The target is a blue (type 1) copper domain-containing protein from Alphaproteobacteria.

Target sequence: MKPSRRQTLFLMGATAAAGLTAGPALAGSKTIVQVSMWDRGTDAMSSFDMTKPIMLGTKGVAYKDSAPMGFTANKYVIPSGQVEFVVTNTSSVMEHEMLVIPIKDVTRPLPYNKDEARLDEDAAGSLGEVSETEPGGTGRVTLSLKPGTYMLTCNIAGHYAMGMWTLITVI

Starting nanobody, numbered sequentially along the chain: EVQLVESGGGLVQAGGSLRLSCAASGSTIKGLTVGWYRQAPGKQRVVVASIFSKGRTYYSNSVKGRFTISRDNAKNTVYLQMNSLKPEDTAVYYCWLFSGLGGFYWGQGTQVTVSS

Folding the sequences together gives this model.
């Protein structure tokens, strides 16, 4: 090993690492993600078979494209740091909400309360939300997100099971 | 099976009032999202009012301040008090509920006709 170069690199690297911590760059920028919360209306919702839920980590994910409710975002891969979600409910009939949940393993089901037809938000580790938003309404939430996979989901009773969720990647 | 039966519609003069009722059976309404649509002939169904699962209410702009949605959990019934009625309120009014366990249900509707 070349001690002078490596010692200089360690000193410069230690000084550079201390001076190059990610803090200033993360503090200086904010990513805006525009999100639509949608449903296909009352006929589609009333025809959904609640015995065949569309839940992450289950066989039901094969039917996700036919879900009567969902999220559409303008970005699905975003940088880590401050993220503002600007969320619009485009439904004409239904209140929706958006939770942000970190996902450790997309093949495993989330903690779910069958009797309430809802995710257990605390056990799932919800980081924050846009609370119940009426038809045509808009809401906002700003979160500091580390790299990883996150779910955007509605946790009004039955909506997660109907497939009202999407995944985003933070890098 | 969940069933919803609307009543209280009829003919009323402009400026008058009606109270619609929606009796639910086969599911409790407590803690569910419930509401009213209306549909005029040849028009799309439009939201009139809702009570969401956590109790927050919503009214369309066309009825705010004139209509009041309420529910009586003991009677398993949803109400729509309609005051200051206008000819443009003429429609079939549908009660609906969303059961997170059983899905979306609505009734056959009740006619409201507002004469000038």
């Amino acid at each position: 090993m070349k001690p002078s170069r490596r010692q200089t690199l360690f000193l410069m690297g230690a000084t550079a690492a201390a001076g190059l911590t990610a803090g200033p760059a993360l503090a200086g920028s904010k990513t805006i993600v525009q999100v639509s919360m949608w449903d296909r209306g009352t006929d589609a919702m009333s025809s959904f078979d609640m015995t065949k839920p569309i839940m992450l980590g289950t066989k039901g994910v094969a039917y996700k494209d036919s879900a009567p409710m969902g999220f559409t975002a303008n970005k699905y891969v975003i940088p880590s740091g401050q993220v503002e979600f600007v969320v619009t409910n485009t439904s004409s009939v239904m209140e929706h909400e958006m939770l942000v949940i970190p996902i450790k393993d997309v093949t495993r089901p989330l903690p779910y309360n069958k009797d309430e037809a809802r995710l257990d938000e605390d056990a799932a580790g919800s980081l924050g939300e846009v609370s119940e938003t009426e038809p045509g309404g808009t809401g906002r939430v700003t979160l500091s997100l580390k790299p990883g996979t996150y779910m955007l989901t509605c946790n009004i009773a039955g909506h997660y099971a109907m497939g009202m969720w999407t995944l985003i990647t933070v890098i | 099976e969940v069933q919803l039966v609307e009543s209280g519609g009829g003919l009323v003069q402009a400026g008058g009032s009606l109270r619609l009722s929606c009796a639910a059976s086969g599911s409790t309404i407590k803690g569910l999202t419930v509401g009213w649509y209306r549909q005029a002939p040849g028009k799309q169904r439009v939201v009139v009012a809702s009570i969401f699962s956590k109790g927050r209410t919503y009214y369309s702009n066309s009825v705010k301040g004139r209509f009041t949605i309420s529910r009586d959990n003991a009677k398993n019934t949803v109400y729509l008090q309609m005051n200051s009625l206008k000819p443009e309120d003429t429609a079939v009014y549908y009660c609906w509920l969303f059961s997170g366990l059983g899905g979306f249900y609505w009734g056959q509707g009740t006619q409201v006709t507002v004469s000038s």

Every structure and binding effect we discuss is computed rather than measured.

## F98I in CDR3

For the F98I variant, predicted binding is worse than for the starting design, our first parent. Isoleucine replaces an aromatic ring with a smaller, branched group. Neither design has a reliable placement on the target, so contacts cannot tell us why.

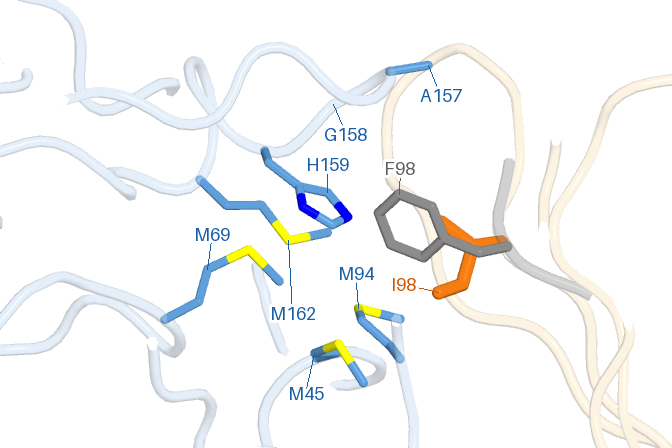
F98I near target M94, H159 and M162, with the old side chain gray, the new one orange and target residues blue. In every panel, a dashed line is a polar contact in that particular model; the text follows the consensus of the predictions, so the two can differ.

## F52Y in CDR2

With F52Y, binding is expected to decrease. Tyrosine adds a hydroxyl to the ring, but both poses are too uncertain to show what it meets.

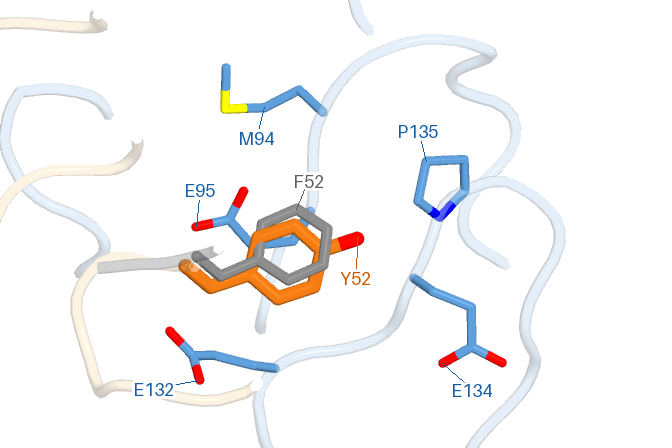
F52Y with target M94, E95, E132, E134 and P135.

## F104T in CDR3

Carrying F104T, the binder is predicted to bind like the parent. Threonine is much smaller and more polar, but without a trustworthy pose we learn little, and we keep phenylalanine.

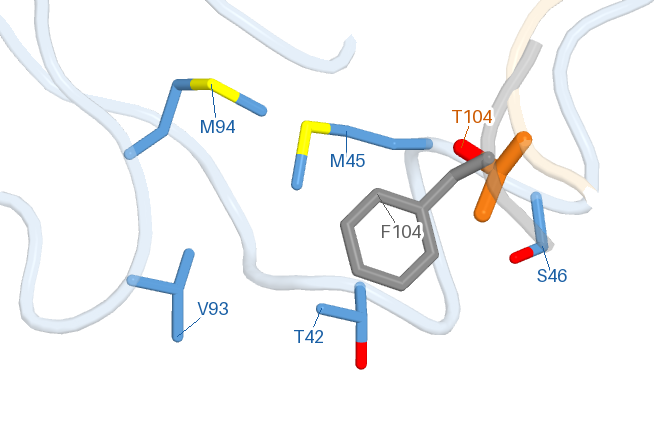
F104T with target T42, M45 and S46.

## S53W in CDR2

The S53W variant binds worse in the prediction. Tryptophan may be too bulky here, though the placement remains too uncertain to say.

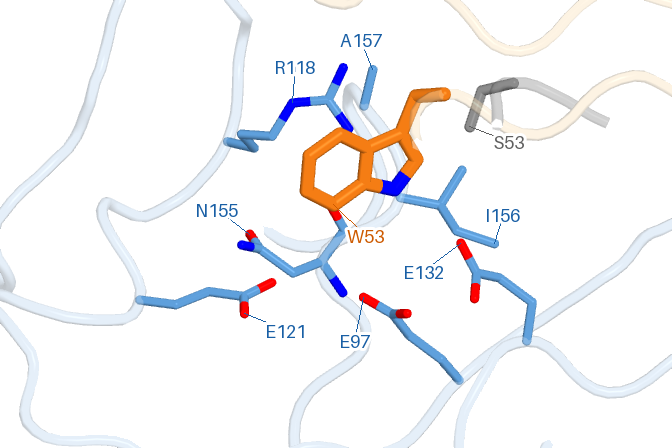
S53W with target E97, E132 and I156.

## L101H in CDR3

With L101H, expected binding increases, and we have a new parent. A credible pose now appears: the binder's H101 hydrogen-bonds to the backbone of target D115 and rests against target A117. Leucine's side chain cannot form that bond, so histidine plausibly helps anchor the loop.

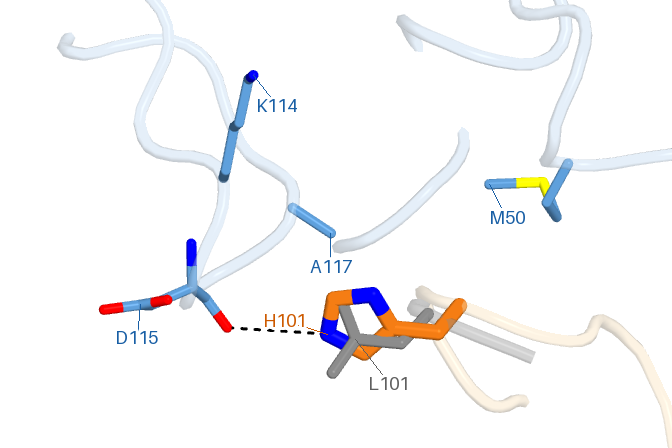
L101H with target K114, D115 and A117.

## F52H in CDR2

Carrying F52H, the binder is predicted to bind far worse. The parent's F52 lies against target E95, E132 and E134, and with histidine the pose becomes unreliable. Tyrosine also fared worse, so this spot seems to prefer a wholly nonpolar ring, despite its acidic neighbours.

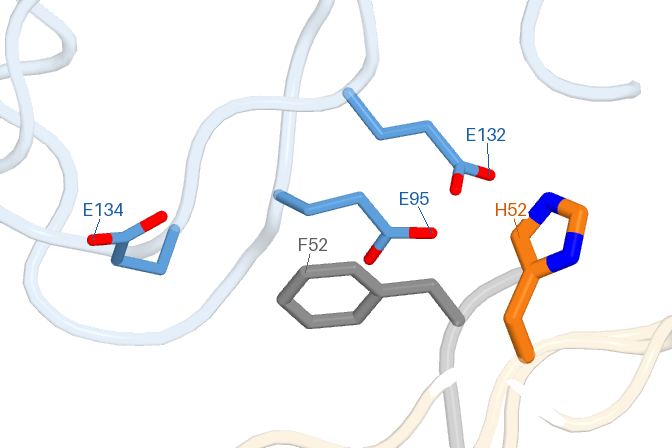
F52H laid onto the parent's pose, with target E95, E132 and E134.

## G100P+G102L in CDR3

For G100P+G102L, predicted binding improves, and both substitutions go forward. The binder's G100 only grazed target M50, A117, A157 and G158, whereas proline sits against A157. At binder position 102, glycine brushed target S46 and M50, and leucine brushes just M50.

Elsewhere, binder R45 gains a salt bridge to target D43, while binder V47 and F52 meet target S92 and M94, respectively. Binder T33 loses its packing against target M94 and E95, and its hydrogen bond to E95. Replacing two glycines may stiffen the loop, but we cannot credit either substitution alone.

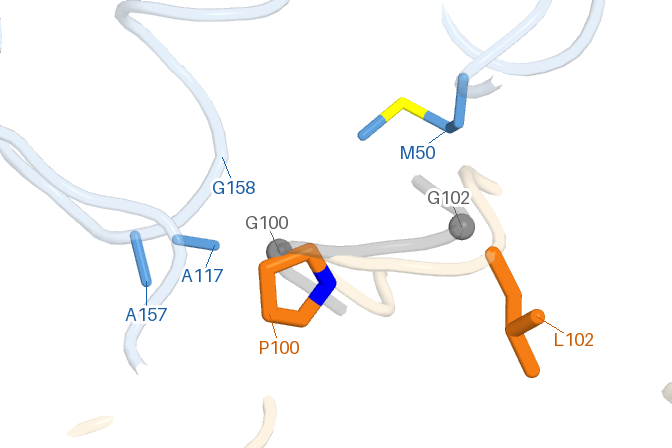
G100P+G102L with target M50, A117, A157 and G158.

## T33D in CDR1

With T33D, binding is expected to increase, so the aspartate stays. Both the old and new side chains merely skim target M94, and the contacts leave the gain unexplained.

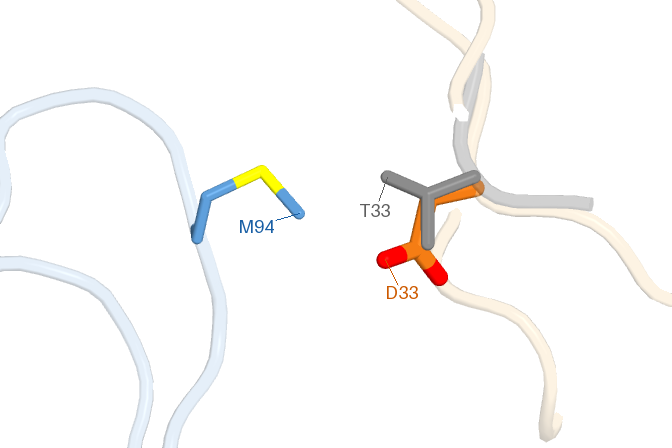
T33D with target M94.

## S99D in CDR3

Carrying S99D, the binder is predicted to bind better and becomes the parent. Neither side chain touches the target consistently. However, binder R45 gains a hydrogen bond to target T42, and binder H101 gains one to the backbone of target K114 while losing its packing against D115. The aspartate may act indirectly, by shaping the loop.

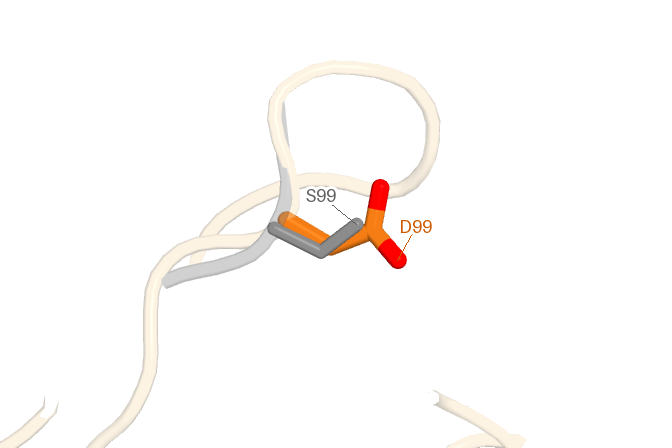
S99D, with no target residue close enough to draw.

## K54S in CDR2

For the K54S variant, modelled binding is better, and we carry it forward. Lysine lay against target E132 and formed a salt bridge with it; serine instead hydrogen-bonds to target E95. Binder R45 loses its bond to target T42, and binder Y58 loses its packing against target E134.

Why might that trade pay? An exposed salt bridge often contributes little, and a short side chain gives up less freedom when it bonds.

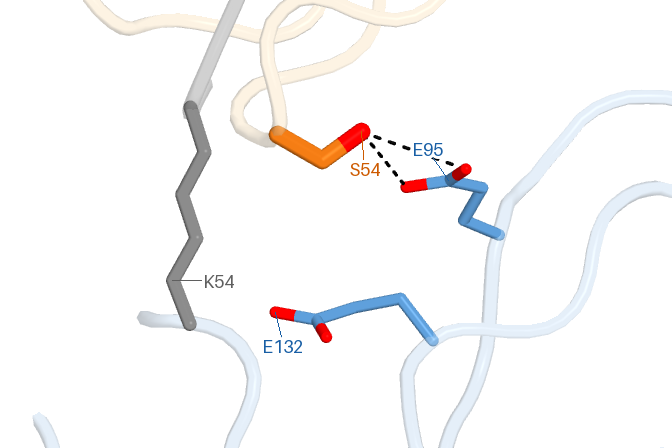
K54S with target E95 and E132.

## Y58I in CDR2

With Y58I, expected binding stays level, and we keep the parent. Isoleucine leans on target P135 as tyrosine did, although binder R56 loses a hydrogen bond to the backbone of target E132. The proline contact apparently needs no aromatic ring.

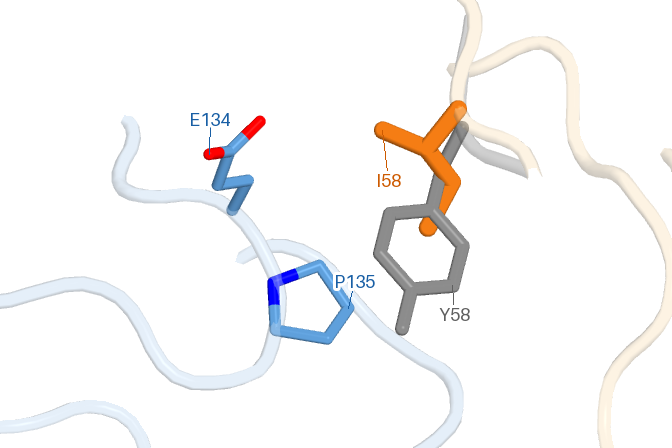
Y58I with target E134 and P135.

## G103K in CDR3

Carrying G103K, the binder is predicted to bind far worse. Glycine made glancing contact with target M50, and lysine only grazes target M45, S46 and F48. The loop may need glycine's flexibility, or the charge may sit poorly beside these largely nonpolar residues.

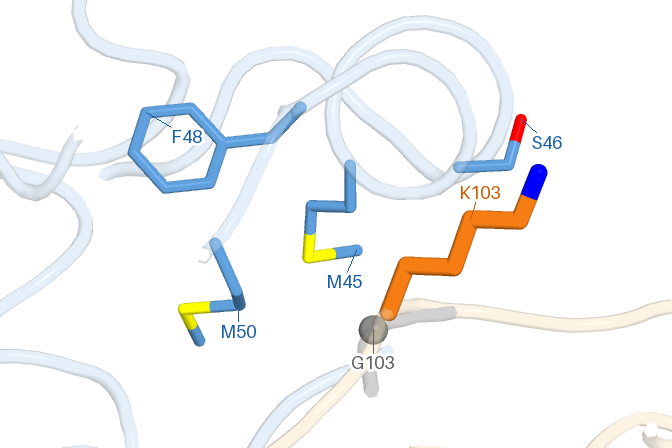
G103K with target M45, S46, F48 and M50.

## F104M in CDR3

The F104M variant binds no differently in the prediction, so phenylalanine remains. Both side chains nestle against target T42, M45 and S46, suggesting that a flexible hydrophobic group covers this helical patch about as well as a ring.

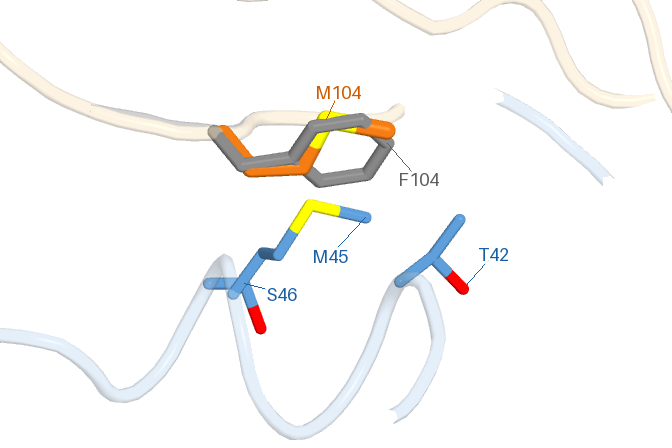
F104M with target T42, M45 and S46.

## Y58R in CDR2

With Y58R, binding is expected to increase, and we adopt it. Arginine retains tyrosine's contact with target P135, as isoleucine did, so that contact does not explain the gain. Its positive charge may suit the acidic surroundings, including target E134, though it shows no salt bridge.

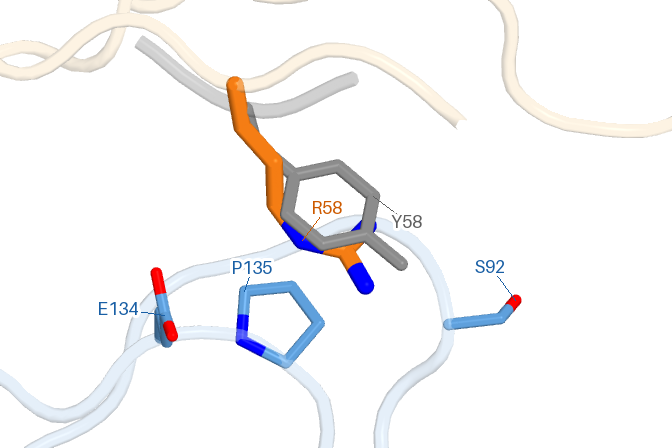
Y58R with target S92, E134 and P135.

## P100L+H101N in CDR3

Carrying P100L+H101N, the binder is predicted to bind far worse, and we keep the parent. There, binder P100 meets target A157, while binder H101 bonds to the backbone of target K114 and D115 and rests on A117. The variant has no dependable pose. Losing proline's rigidity or histidine's reach could be responsible, but we cannot separate the two.

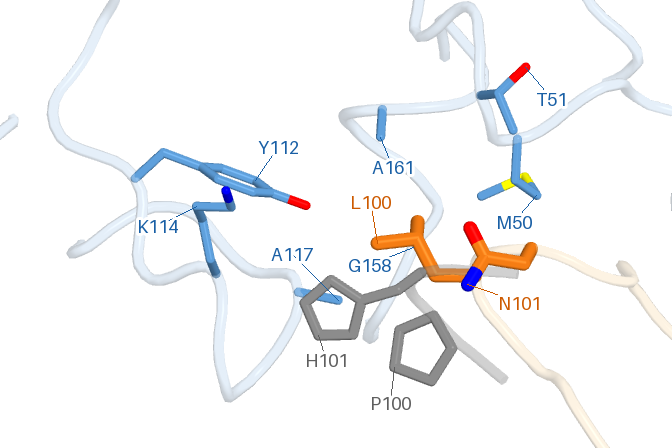
P100L+H101N with target K114, A117 and G158.

## What this target wants

The best design combines T33D+K54S+Y58R+S99D+G100P+H101-forming L101H+G102L. It is predicted to bind far better than the start, with a confidently modelled interface.

Final sequence: EVQLVESGGGLVQAGGSLRLSCAASGSTIKGLDVGWYRQAPGKQRVVVASIFSSGRTRYSNSVKGRFTISRDNAKNTVYLQMNSLKPEDTAVYYCWLFDPHLGFYWGQGTQVTVSS

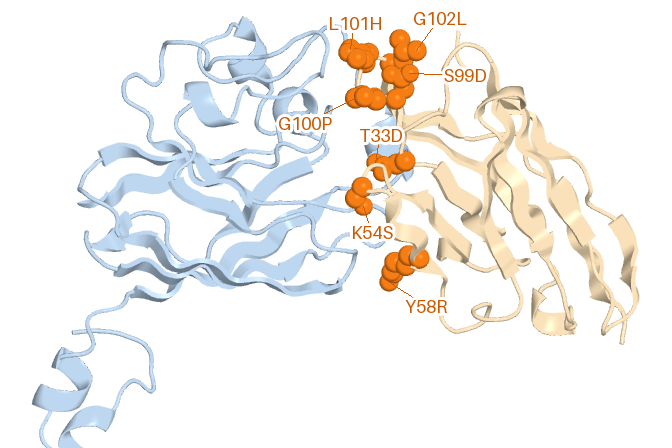
The final complex, with the target pale blue, the binder pale orange and side chains that differ from the start as orange spheres.

In the binder's CDR3, the predictions favor histidine at 101 for bonding to the backbone of target K114 and D115, with proline at 100 against target A157. They favor keeping the ring of F98, which covers target M94, G158, H159 and M162. Position 104 accepts phenylalanine or methionine against target T42, M45 and S46.

In CDR2, they favor the nonpolar ring of F52 against target M94, E95 and P135, a small hydrogen-bonding serine at 54, and arginine at 58 beside target P135. Binder S54 and R56 both engage target E95, the latter through a salt bridge.

Binder V47 and W96 add hydrophobic contact with target V93, and binder W106 meets target T42, though none was varied. Aspartates at binder positions 33 and 99 are favored despite little or no direct contact.

The predictions argue against more polar rings at 52, lysine at 103 and replacing P100 and H101 together. Less securely, because those poses were uncertain, they also disfavor isoleucine at 98 and tryptophan at 53.